The binder covers a patch of helices and loops on a bacterial amino acid ABC transporter ATP-binding protein, where exposed hydrophobic side chains lie among charged groups and accessible backbone. The starting design is a 79-residue minibinder that meets this surface mainly with its loops and three strands. All structures and binding outcomes here are predictions from evaluating computer-generated interfaces, not measurements.

Target sequence: MLEVRGIGKQFGGVSALRDVSLECRKGEIRGLIGPNGAGKSSLINVISGVLTPDKGAVALDGRNVAGKGPEVAARAGIARTFQNLRLFANLSVAQNIEVALTSARALRPDAVRGFDLHAEMVAFSLIARSEDAARTLSYGDQRRLEILRALALGPSVLLLDEPAAGMNDVESAALAELIRGIRDRFGCAIIVIDHDLHFIMKLSERITVMDMGAVIAEGPVDAIRRDPKVIEIYLGSTP

Starting binder: SYEEAYSKLTDNEKDLVDRAVKRLKKDPSSIPLGLPLYVPGPDDDEDDYPDLYAFKKNGKWVIAVYDSKGKETELVVEL

Predicted structure:
Amino acid sequence: MLEVRGIGKQFGGVSALRDVSLECRKGEIRGLIGPNGAGKSSLINVISGVLTPDKGAVALDGRNVAGKGPEVAARAGIARTFQNLRLFANLSVAQNIEVALTSARALRPDAVRGFDLHAEMVAFSLIARSEDAARTLSYGDQRRLEILRALALGPSVLLLDEPAAGMNDVESAALAELIRGIRDRFGCAIIVIDHDLHFIMKLSERITVMDMGAVIAEGPVDAIRRDPKVIEIYLGSTP
Amino acid sequence: SYEEAYSKLTDNEKDLVDRAVKRLKKDPSSIPLGLPLYVPGPDDDEDDYPDLYAFKKNGKWVIAVYDSKGKETELVVEL
């Protein structure tokens, strides 16, 4: 279980995060939404250890990992993708994944004991490209490879940063089914940021809404869809 | 070459790479393949700092450095 507890962060006196709390249980898909500048990227950066908060904690199964850097967070079981891809461009598809598996077998062996690389490459529609260099893949295939590599680290928490960006409706629907399949097969906690509200609302079980560095609403998708505060943020506030 | 790739790095990236190479040469078994190696330096801009990863290709160690926009630079390290 991931718990974010009272996280605060300032940059030069500007508050990027203001007493932010949320949780995500194993097997839960949680959407994180809000307008640009709401603090979503800063929050994911804090959770993954990329950004040190000024106050608060990030507890993974009761252990605080906040402020200890991305290597510690990764060893604890937090994996992420990035808005801009992080692939080893000159390694093959299979090699990108095998690098992660090698580390996970050393650092988190129980989490990856049953990991079937061939089966996952089939599930991710990457098996036909297994021996091709990652740089030769389409953008969509590179995104899927980045997700699969993060999954091969055996995470307790998977953070997906705008995974549907640049995708049409058919591609985003297929990605949503892939992410649900990950949840079903691996049981990890999944947090998804995306600007495509249709994608997030269809994928998520619960949604956390941020505005101006704070959580302004949290709940099941249907409640969030009807929340006047949320509607106001996305539609403007002229009565 | 290492020198060519290194020369293209910012001063902050060079510092990170130098620390990563020092760690790699001291204890290669400590390197978490495919996991982030870097923590921010003392003067970092937390929204714009590079990430580092290490892996092996063709029996050689490679350090991959990414800038804030996802641009990769690879450095082949001789032990």
């Amino acid at each position: 279980m991931l718990e974010v507890r009272g996280i605060g962060k300032q940059f030069g006196g500007v508050s990027a995060l203001r007493d932010v709390s949320l949780e995500c249980r194993k097997g839960e898909i949680r959407g994180l939404i809000g307008p640009n500048g709401a603090g979503k990227s800063s929050l994911i950066n804090v959770i993954s250890g990329v950004l040190t908060p000024d106050k608060g904690a990030v507890a993974l199964d009761g252990r605080n990992v906040a402020g200890k850097g991305p290597e510690v967070a990764a060893r604890a079981g937090i994996a992420r993708t990035f808005q801009n891809l992080r692939l080893f461009a000159n390694l093959s598809v299979a090699q990108n994944i095998e690098v992660a598996l090698t580390s996970a077998r050393a650092l988190r062996p129980d989490a990856v004991r049953g990991f079937d690389l061939h089966a996952e490459m089939v599930a991710f529609s990457l098996i036909a490209r297994s021996e091709d260099a990652a740089r030769t893949l389409s953008y969509g295939d590179q995104r899927r490879l980045e997700i699969l590599r993060a999954l091969a680290l055996g995470p307790s928490v998977l953070l997906l940063d705008e995974p549907a960006a640049g995708m049409n409706d058919v591609e985003s629907a297929a990605l949503a089914e892939l992410i649900r399949g990950i949840r079903d097969r691996f049981g990890c906690a999944i947090i998804v940021i995306d600007h495509d509200l249709h994608f997030i609302m269809k994928l998520s079980e619960r949604i956390t809404v941020m505005d101006m560095g704070a959580v302004i609403a949290e709940g099941p998708v249907d409640a969030i869809r009807r929340d006047p505060k949320v509607i106001e943020i996305y539609l403007g506030s002229t009565p | 070459s290492y020198e060519e790739a290194y020369s293209k790095l910012t001063d902050n990236e060079k510092d990170l790479v130098d620390r990563a190479v020092k760690r790699l040469k001291k204890d290669p078994s400590s390197i978490p393949l495919g996991l982030p190696l870097y923590v921010p330096g003392p003067d970092d801009d937390e929204d714009d700092y590079p990430d580092l990863y290490a892996f092996k290709k063709n029996g050689k160690w490679v350090i991959a450095v990414y800038d804030s926009k996802g641009k990769e630079t690879e450095l082949v390290v001789e032990l």

Binder strands lie against the target loop from R86 to L91, while binder loops reach the target helices carrying P70, E71, T102 and S103. Each candidate is built on, and compared with, the current lead, initially the starting design.

## Candidate 1: L37Y

In this model, L37Y appears to leave the binder much worse at binding the target. Binder loop residue L37 only grazes target E71, yet with tyrosine the complex has no reliable pose. So light a contact does not explain the loss, though the ring may crowd the interface or reshape the loop.

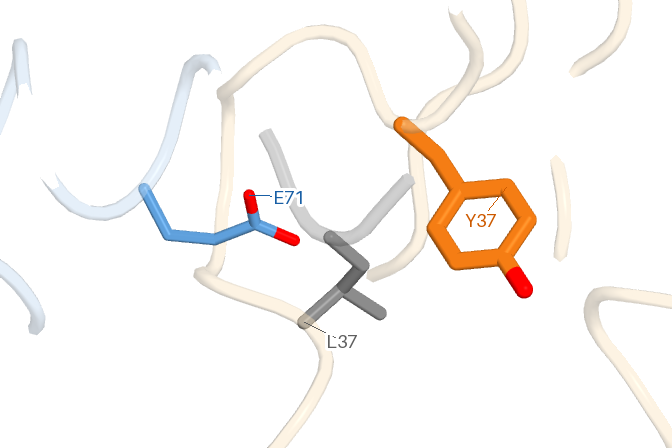
L37Y near target E71, with the old side chain gray, the new one orange and target residues blue. The close-ups each come from a single predicted structure, whose polar contacts are dashed; some don't hold up in repeat predictions, and the text doesn't count them.

## Candidate 2: Y66I

The binder bearing Y66I is predicted to underperform the current lead. On the binder's second strand, Y66 rests against target R86 and hydrogen-bonds to the backbone of target L87. Isoleucine has neither the reach nor the hydroxyl to do the same, which probably explains why no dependable pose emerges.

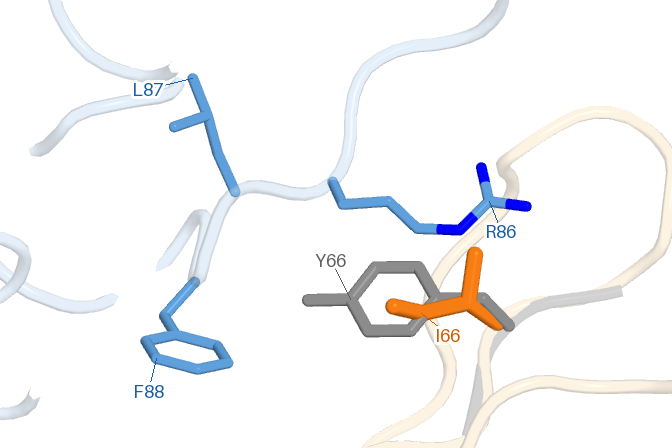
Y66I laid onto the earlier pose, with target R86, L87 and F88.

## Candidate 3: Y49E/D51E/K71N

Relative to the current lead, Y49E/D51E/K71N makes the predicted interaction much weaker. Binder Y49 lies against target V50, D51 forms a salt bridge with target R86, and K71 has no consistent contact. The variant's placement is uncertain. A charge beside the valine or a longer acid at the salt bridge could be responsible, but the effects cannot be separated.

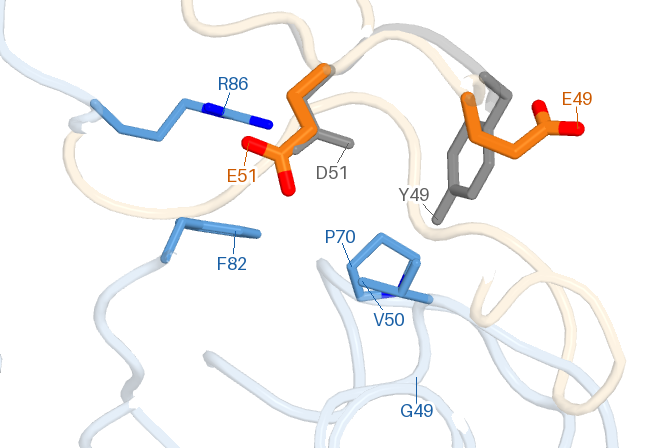
D51E and Y49E laid onto the earlier pose, with target V50, F82 and R86.

## Candidate 4: Y53R

Y53R appears to improve binding in the model, and this candidate becomes the current lead. On the binder's first strand, Y53 packs against target F88. Arginine keeps that contact while bringing its positive charge near target R149, normally an unfavorable pairing. A flat guanidinium group can stack well on an aromatic ring, which may outweigh the repulsion, but the contacts alone do not account for the gain.

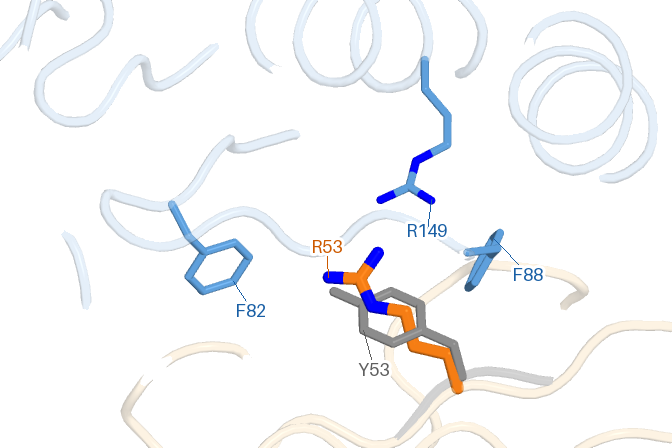
Y53R with target F82, F88 and R149.

## Candidate 5: L33F/L37W/E72G

The binder bearing L33F/L37W/E72G is expected to fall far short of the current lead. Binder L33 touches target T102 and bonds through its backbone to S103, L37 skims target E71, and E72 hydrogen-bonds to the backbone of target A89. The model cannot place the variant with confidence. Tryptophan at 37 is a suspect, given the tyrosine result, although glycine also removes a bonding side chain.

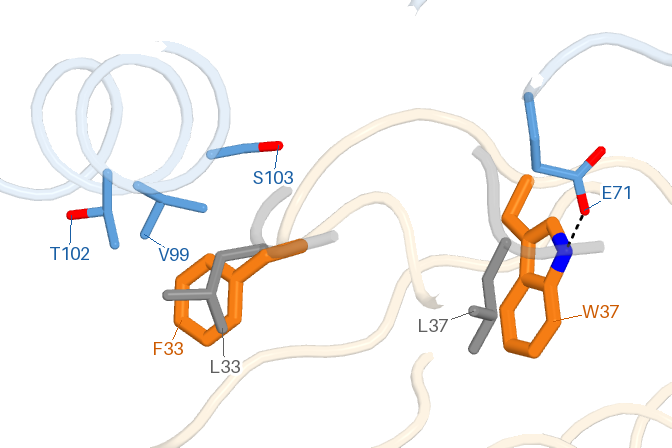
L33F and L37W with target E71, V99, T102 and S103.

## Candidate 6: E72K

Compared with the current lead, E72K greatly weakens the computed interaction. Glutamate on the binder's third strand can accept a hydrogen bond from the backbone of target A89, whereas lysine's charged amine can only donate. No convincing pose remains, perhaps because lysine gives up that bond without supplying a useful contact in exchange.

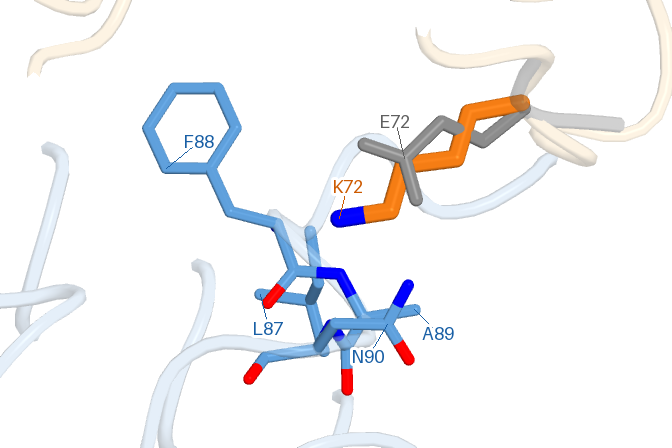
E72K laid onto the earlier pose, with target F88, A89 and N90.

## Candidate 7: R23K/P36R/E74S

The model suggests that R23K/P36R/E74S leaves the binder far worse at binding. Binder R23 forms a salt bridge with target E71, P36 nestles against target P70 and A74, and E74 hydrogen-bonds to target N90. The variant has no trustworthy pose. Arginine may be too long and polar for the proline's spot, and serine too short to reach N90, but neither is tested alone.

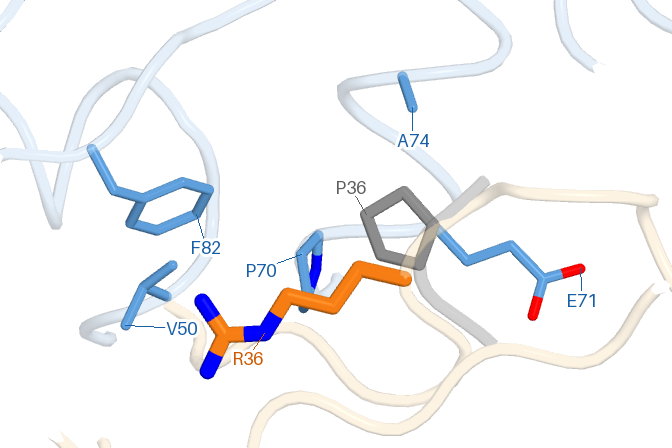
P36R laid onto the earlier pose, with target P70, E71 and A74.

## Candidate 8: Y38W/D67E/E72R

The binder carrying Y38W/D67E/E72R is predicted to trail the current lead by a wide margin. Binder Y38 meets target E71 through packing and a backbone hydrogen bond, D67 brushes target R86, and E72 bonds to target A89. The new contacts are unknown because the pose is unreliable. Arginine at 72 repeats the charge reversal of E72K, though the other mutations may contribute.

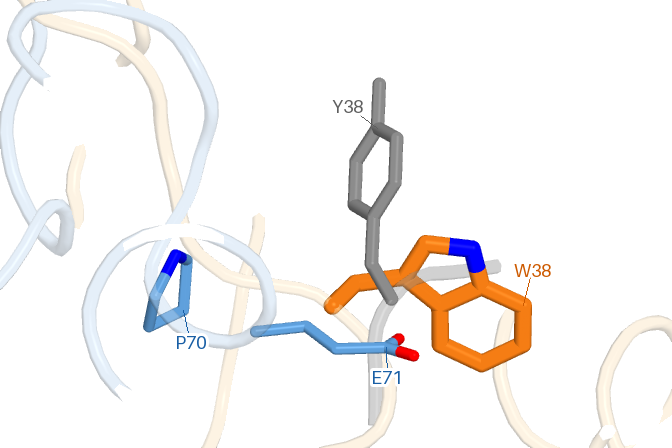
Y38W laid onto the earlier pose, with target P70 and E71.

## Candidate 9: D51F

Against the current lead, D51F makes the modelled interaction much weaker, with no well-defined pose. Phenylalanine removes the salt bridge between the binder's first strand and target R86 and adds considerable bulk. Since candidate 3 also fares poorly with glutamate here, the position may need aspartate's short reach as well as its charge.

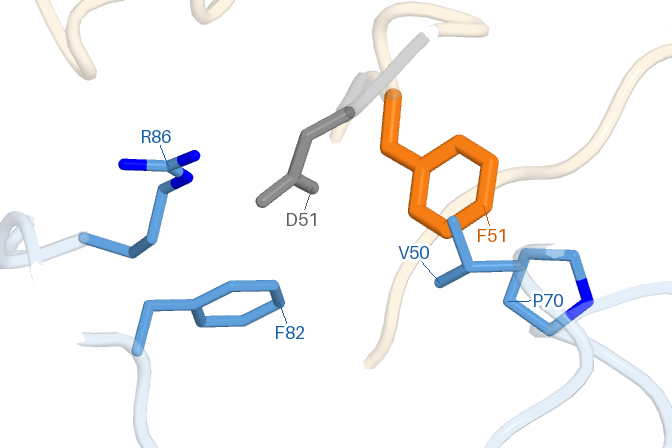
D51F laid onto the earlier pose, with target V50, F82 and R86.

## Candidate 10: R53K

In this model, R53K appears to make the binder far poorer at binding. Lysine keeps the positive charge that binder R53 holds near target R149, yet the complex no longer settles into a credible pose. Tyrosine and arginine both offer a flat group to target F88 and lysine does not, so shape probably matters more than charge here.

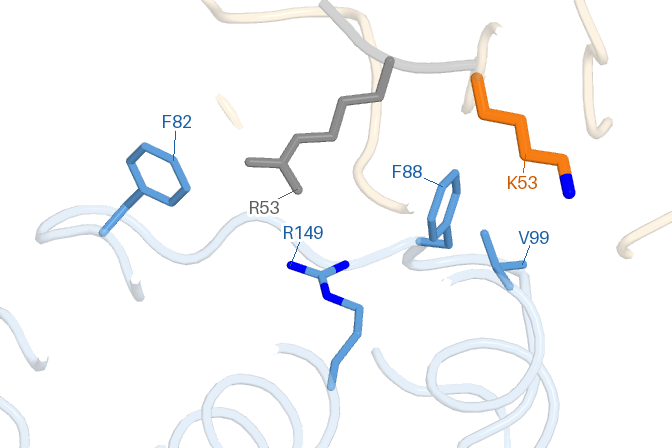
R53K with target F82, F88, V99 and R149.

## Candidate 11: Y38K

The binder bearing Y38K is predicted to perform much like the current lead, which is kept. The packing and backbone bond between binder Y38 and target E71 disappear, and lysine finds no lasting partner. Binder R23 also leaves target E71 and R75, and binder L35 leaves target L153. Meanwhile, binder Y49 and D51 gain packing against target G69 and R86 respectively, and binder R53 nears the like charge of R86. These shifts may cancel out, and the lost E71 contacts seem dispensable.

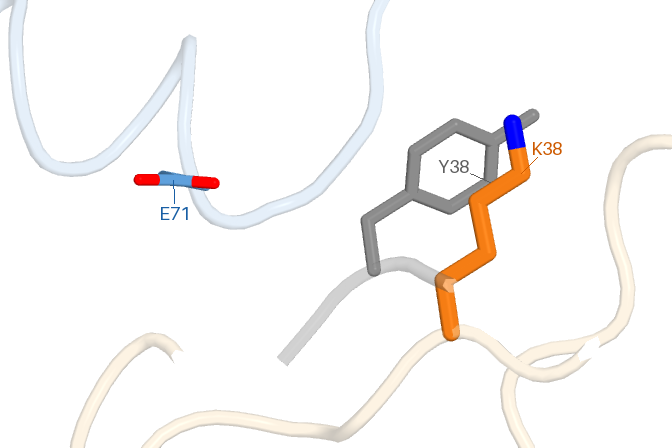
Y38K with target E71.

## Candidate 12: L33Y

Relative to the current lead, L33Y strengthens the predicted interaction, and it is carried forward alongside Y53R. Like leucine, the tyrosine in this binder loop packs against target T102 and bonds through its backbone to S103, but it also reaches target V99. Fuller coverage of this helix is the likely benefit. It also suggests that the ring at 33 is not the main problem in candidate 5.

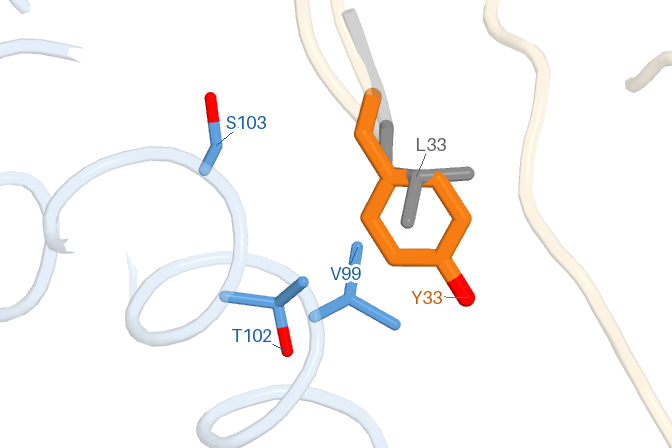
L33Y with target V99, T102 and S103.

## Candidate 13: L37F/R53I/E72Y

L37F/R53I/E72Y appears to leave the modelled binder much worse at binding. The mutations replace binder L37 at the edge of target E71, R53 against target F88, and E72 at the backbone of target A89. No clear pose results. Another aromatic at 37 and the loss of the flat group at 53 both echo earlier setbacks, so little can be concluded about tyrosine at 72.

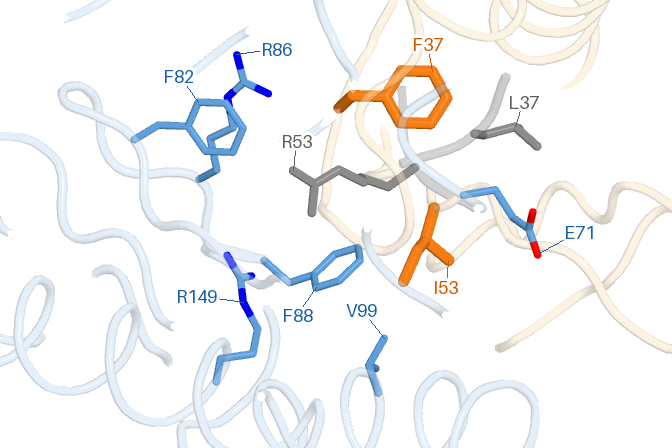
R53I and L37F with target E71, F82, F88 and R149.

## Candidate 14: K69D

The binder bearing K69D is expected to perform on a par with the current lead, and the mutation is not retained. Either side chain in this binder loop makes only glancing contact with target N84. The position is probably too peripheral for even a charge reversal to matter.

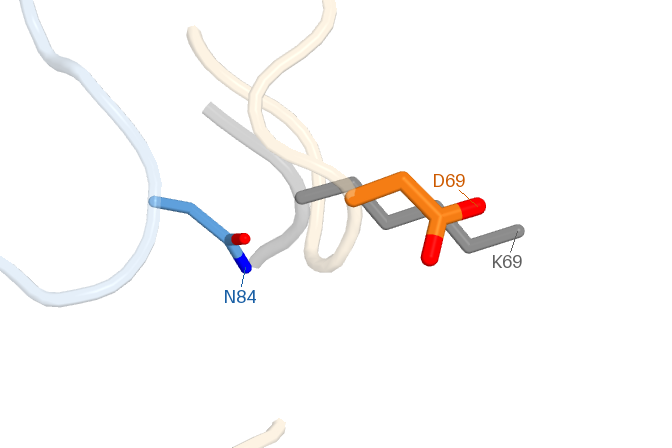
K69D with target N84.

## Candidate 15: S7A/E46P/E72Y

Compared with the current lead, S7A/E46P/E72Y makes the computed interaction stronger, and all three mutations are carried forward. Binder position 7, in the first helix, has no regular target contact before or after. Binder E46 has none in the current lead either, but proline there packs against target F11 and L51. Binder Y72 trades glutamate's hydrogen bond for packing against target F88 and A89.

The pose also shifts. Binder V39 settles against target V50 and P70, and binder R53 approaches the like-charged target R86. Binder R23 loses its salt bridge to target E71 and moves away from R75, while binder S30 loses a backbone bond to R75. Added hydrophobic contact plausibly drives the gain, though no single mutation can be credited. Position 72 evidently can do without an acid in this setting.

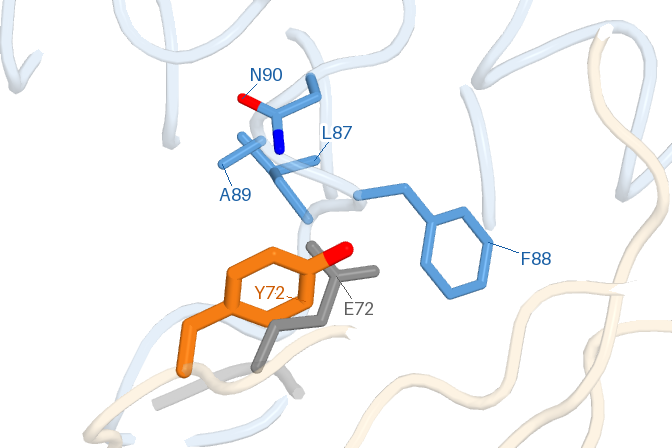
E72Y with target L87, F88, A89 and N90.

## Candidate 16: L35R/V39L/K69P

In this model, L35R/V39L/K69P appears to leave the binder far worse at binding, and its pose is uncertain. Binder L35 lies against target L153, V39 against target V50 and P70, and K69 just reaches target N84. Arginine brings charge to a hydrophobic contact, leucine may overfill the valine's space, and proline restricts the loop backbone. Any of these could be the cause.

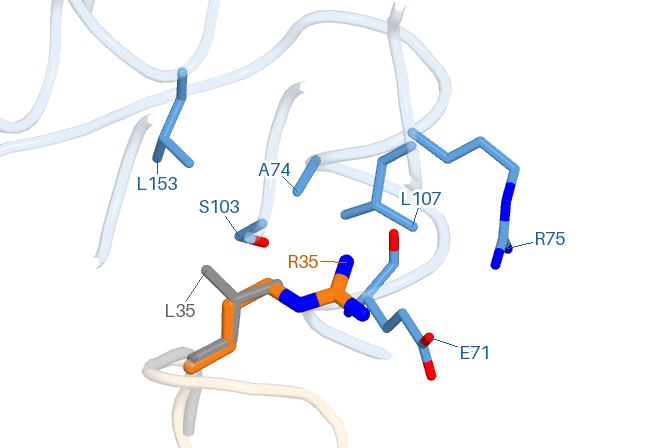
L35R laid onto the earlier pose, with target A74, S103, L107 and L153.

## The resulting design

The best design overall is candidate 15, which carries S7A/L33Y/E46P/Y53R/E72Y. It is predicted to bind far better than the starting design, and its interface is modelled with confidence.

Final binder: SYEEAYAKLTDNEKDLVDRAVKRLKKDPSSIPYGLPLYVPGPDDDPDDYPDLRAFKKNGKWVIAVYDSKGKYTELVVEL

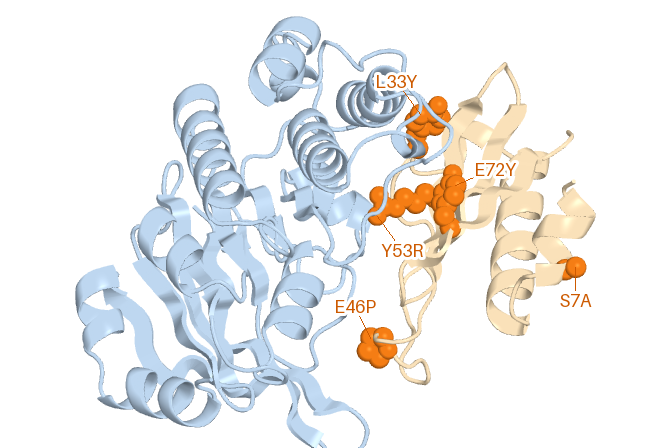
The whole final complex, with the target pale blue, the binder pale orange and side chains that differ from the start as orange spheres.

## What the target wants

The predictions favor a binder that surrounds target F88, here with R53, F55, A64 and Y72. Position 53 does best with arginine and seems to need a flat group. Beside this cluster, the model favors binder D51 paired with target R86, and binder Y66 bonding to the backbone of target R86 and L87. Binder K57 and E74 add hydrogen bonds to target N90.

In the binder's loops, the favored design puts tyrosine at 33 against target V99 and T102. Compact nonpolar side chains cover other patches: L35 on target L153, P36 and V39 around target P70 and V50, and P46 on target F11 and L51. Their individual contributions remain untested.

The predictions argue against aromatics at binder position 37, phenylalanine at 51, lysine at 53, isoleucine at 66 and a positive charge at 72. Binder positions 38 and 69 look more forgiving, with lysine and aspartate respectively leaving predicted binding about unchanged.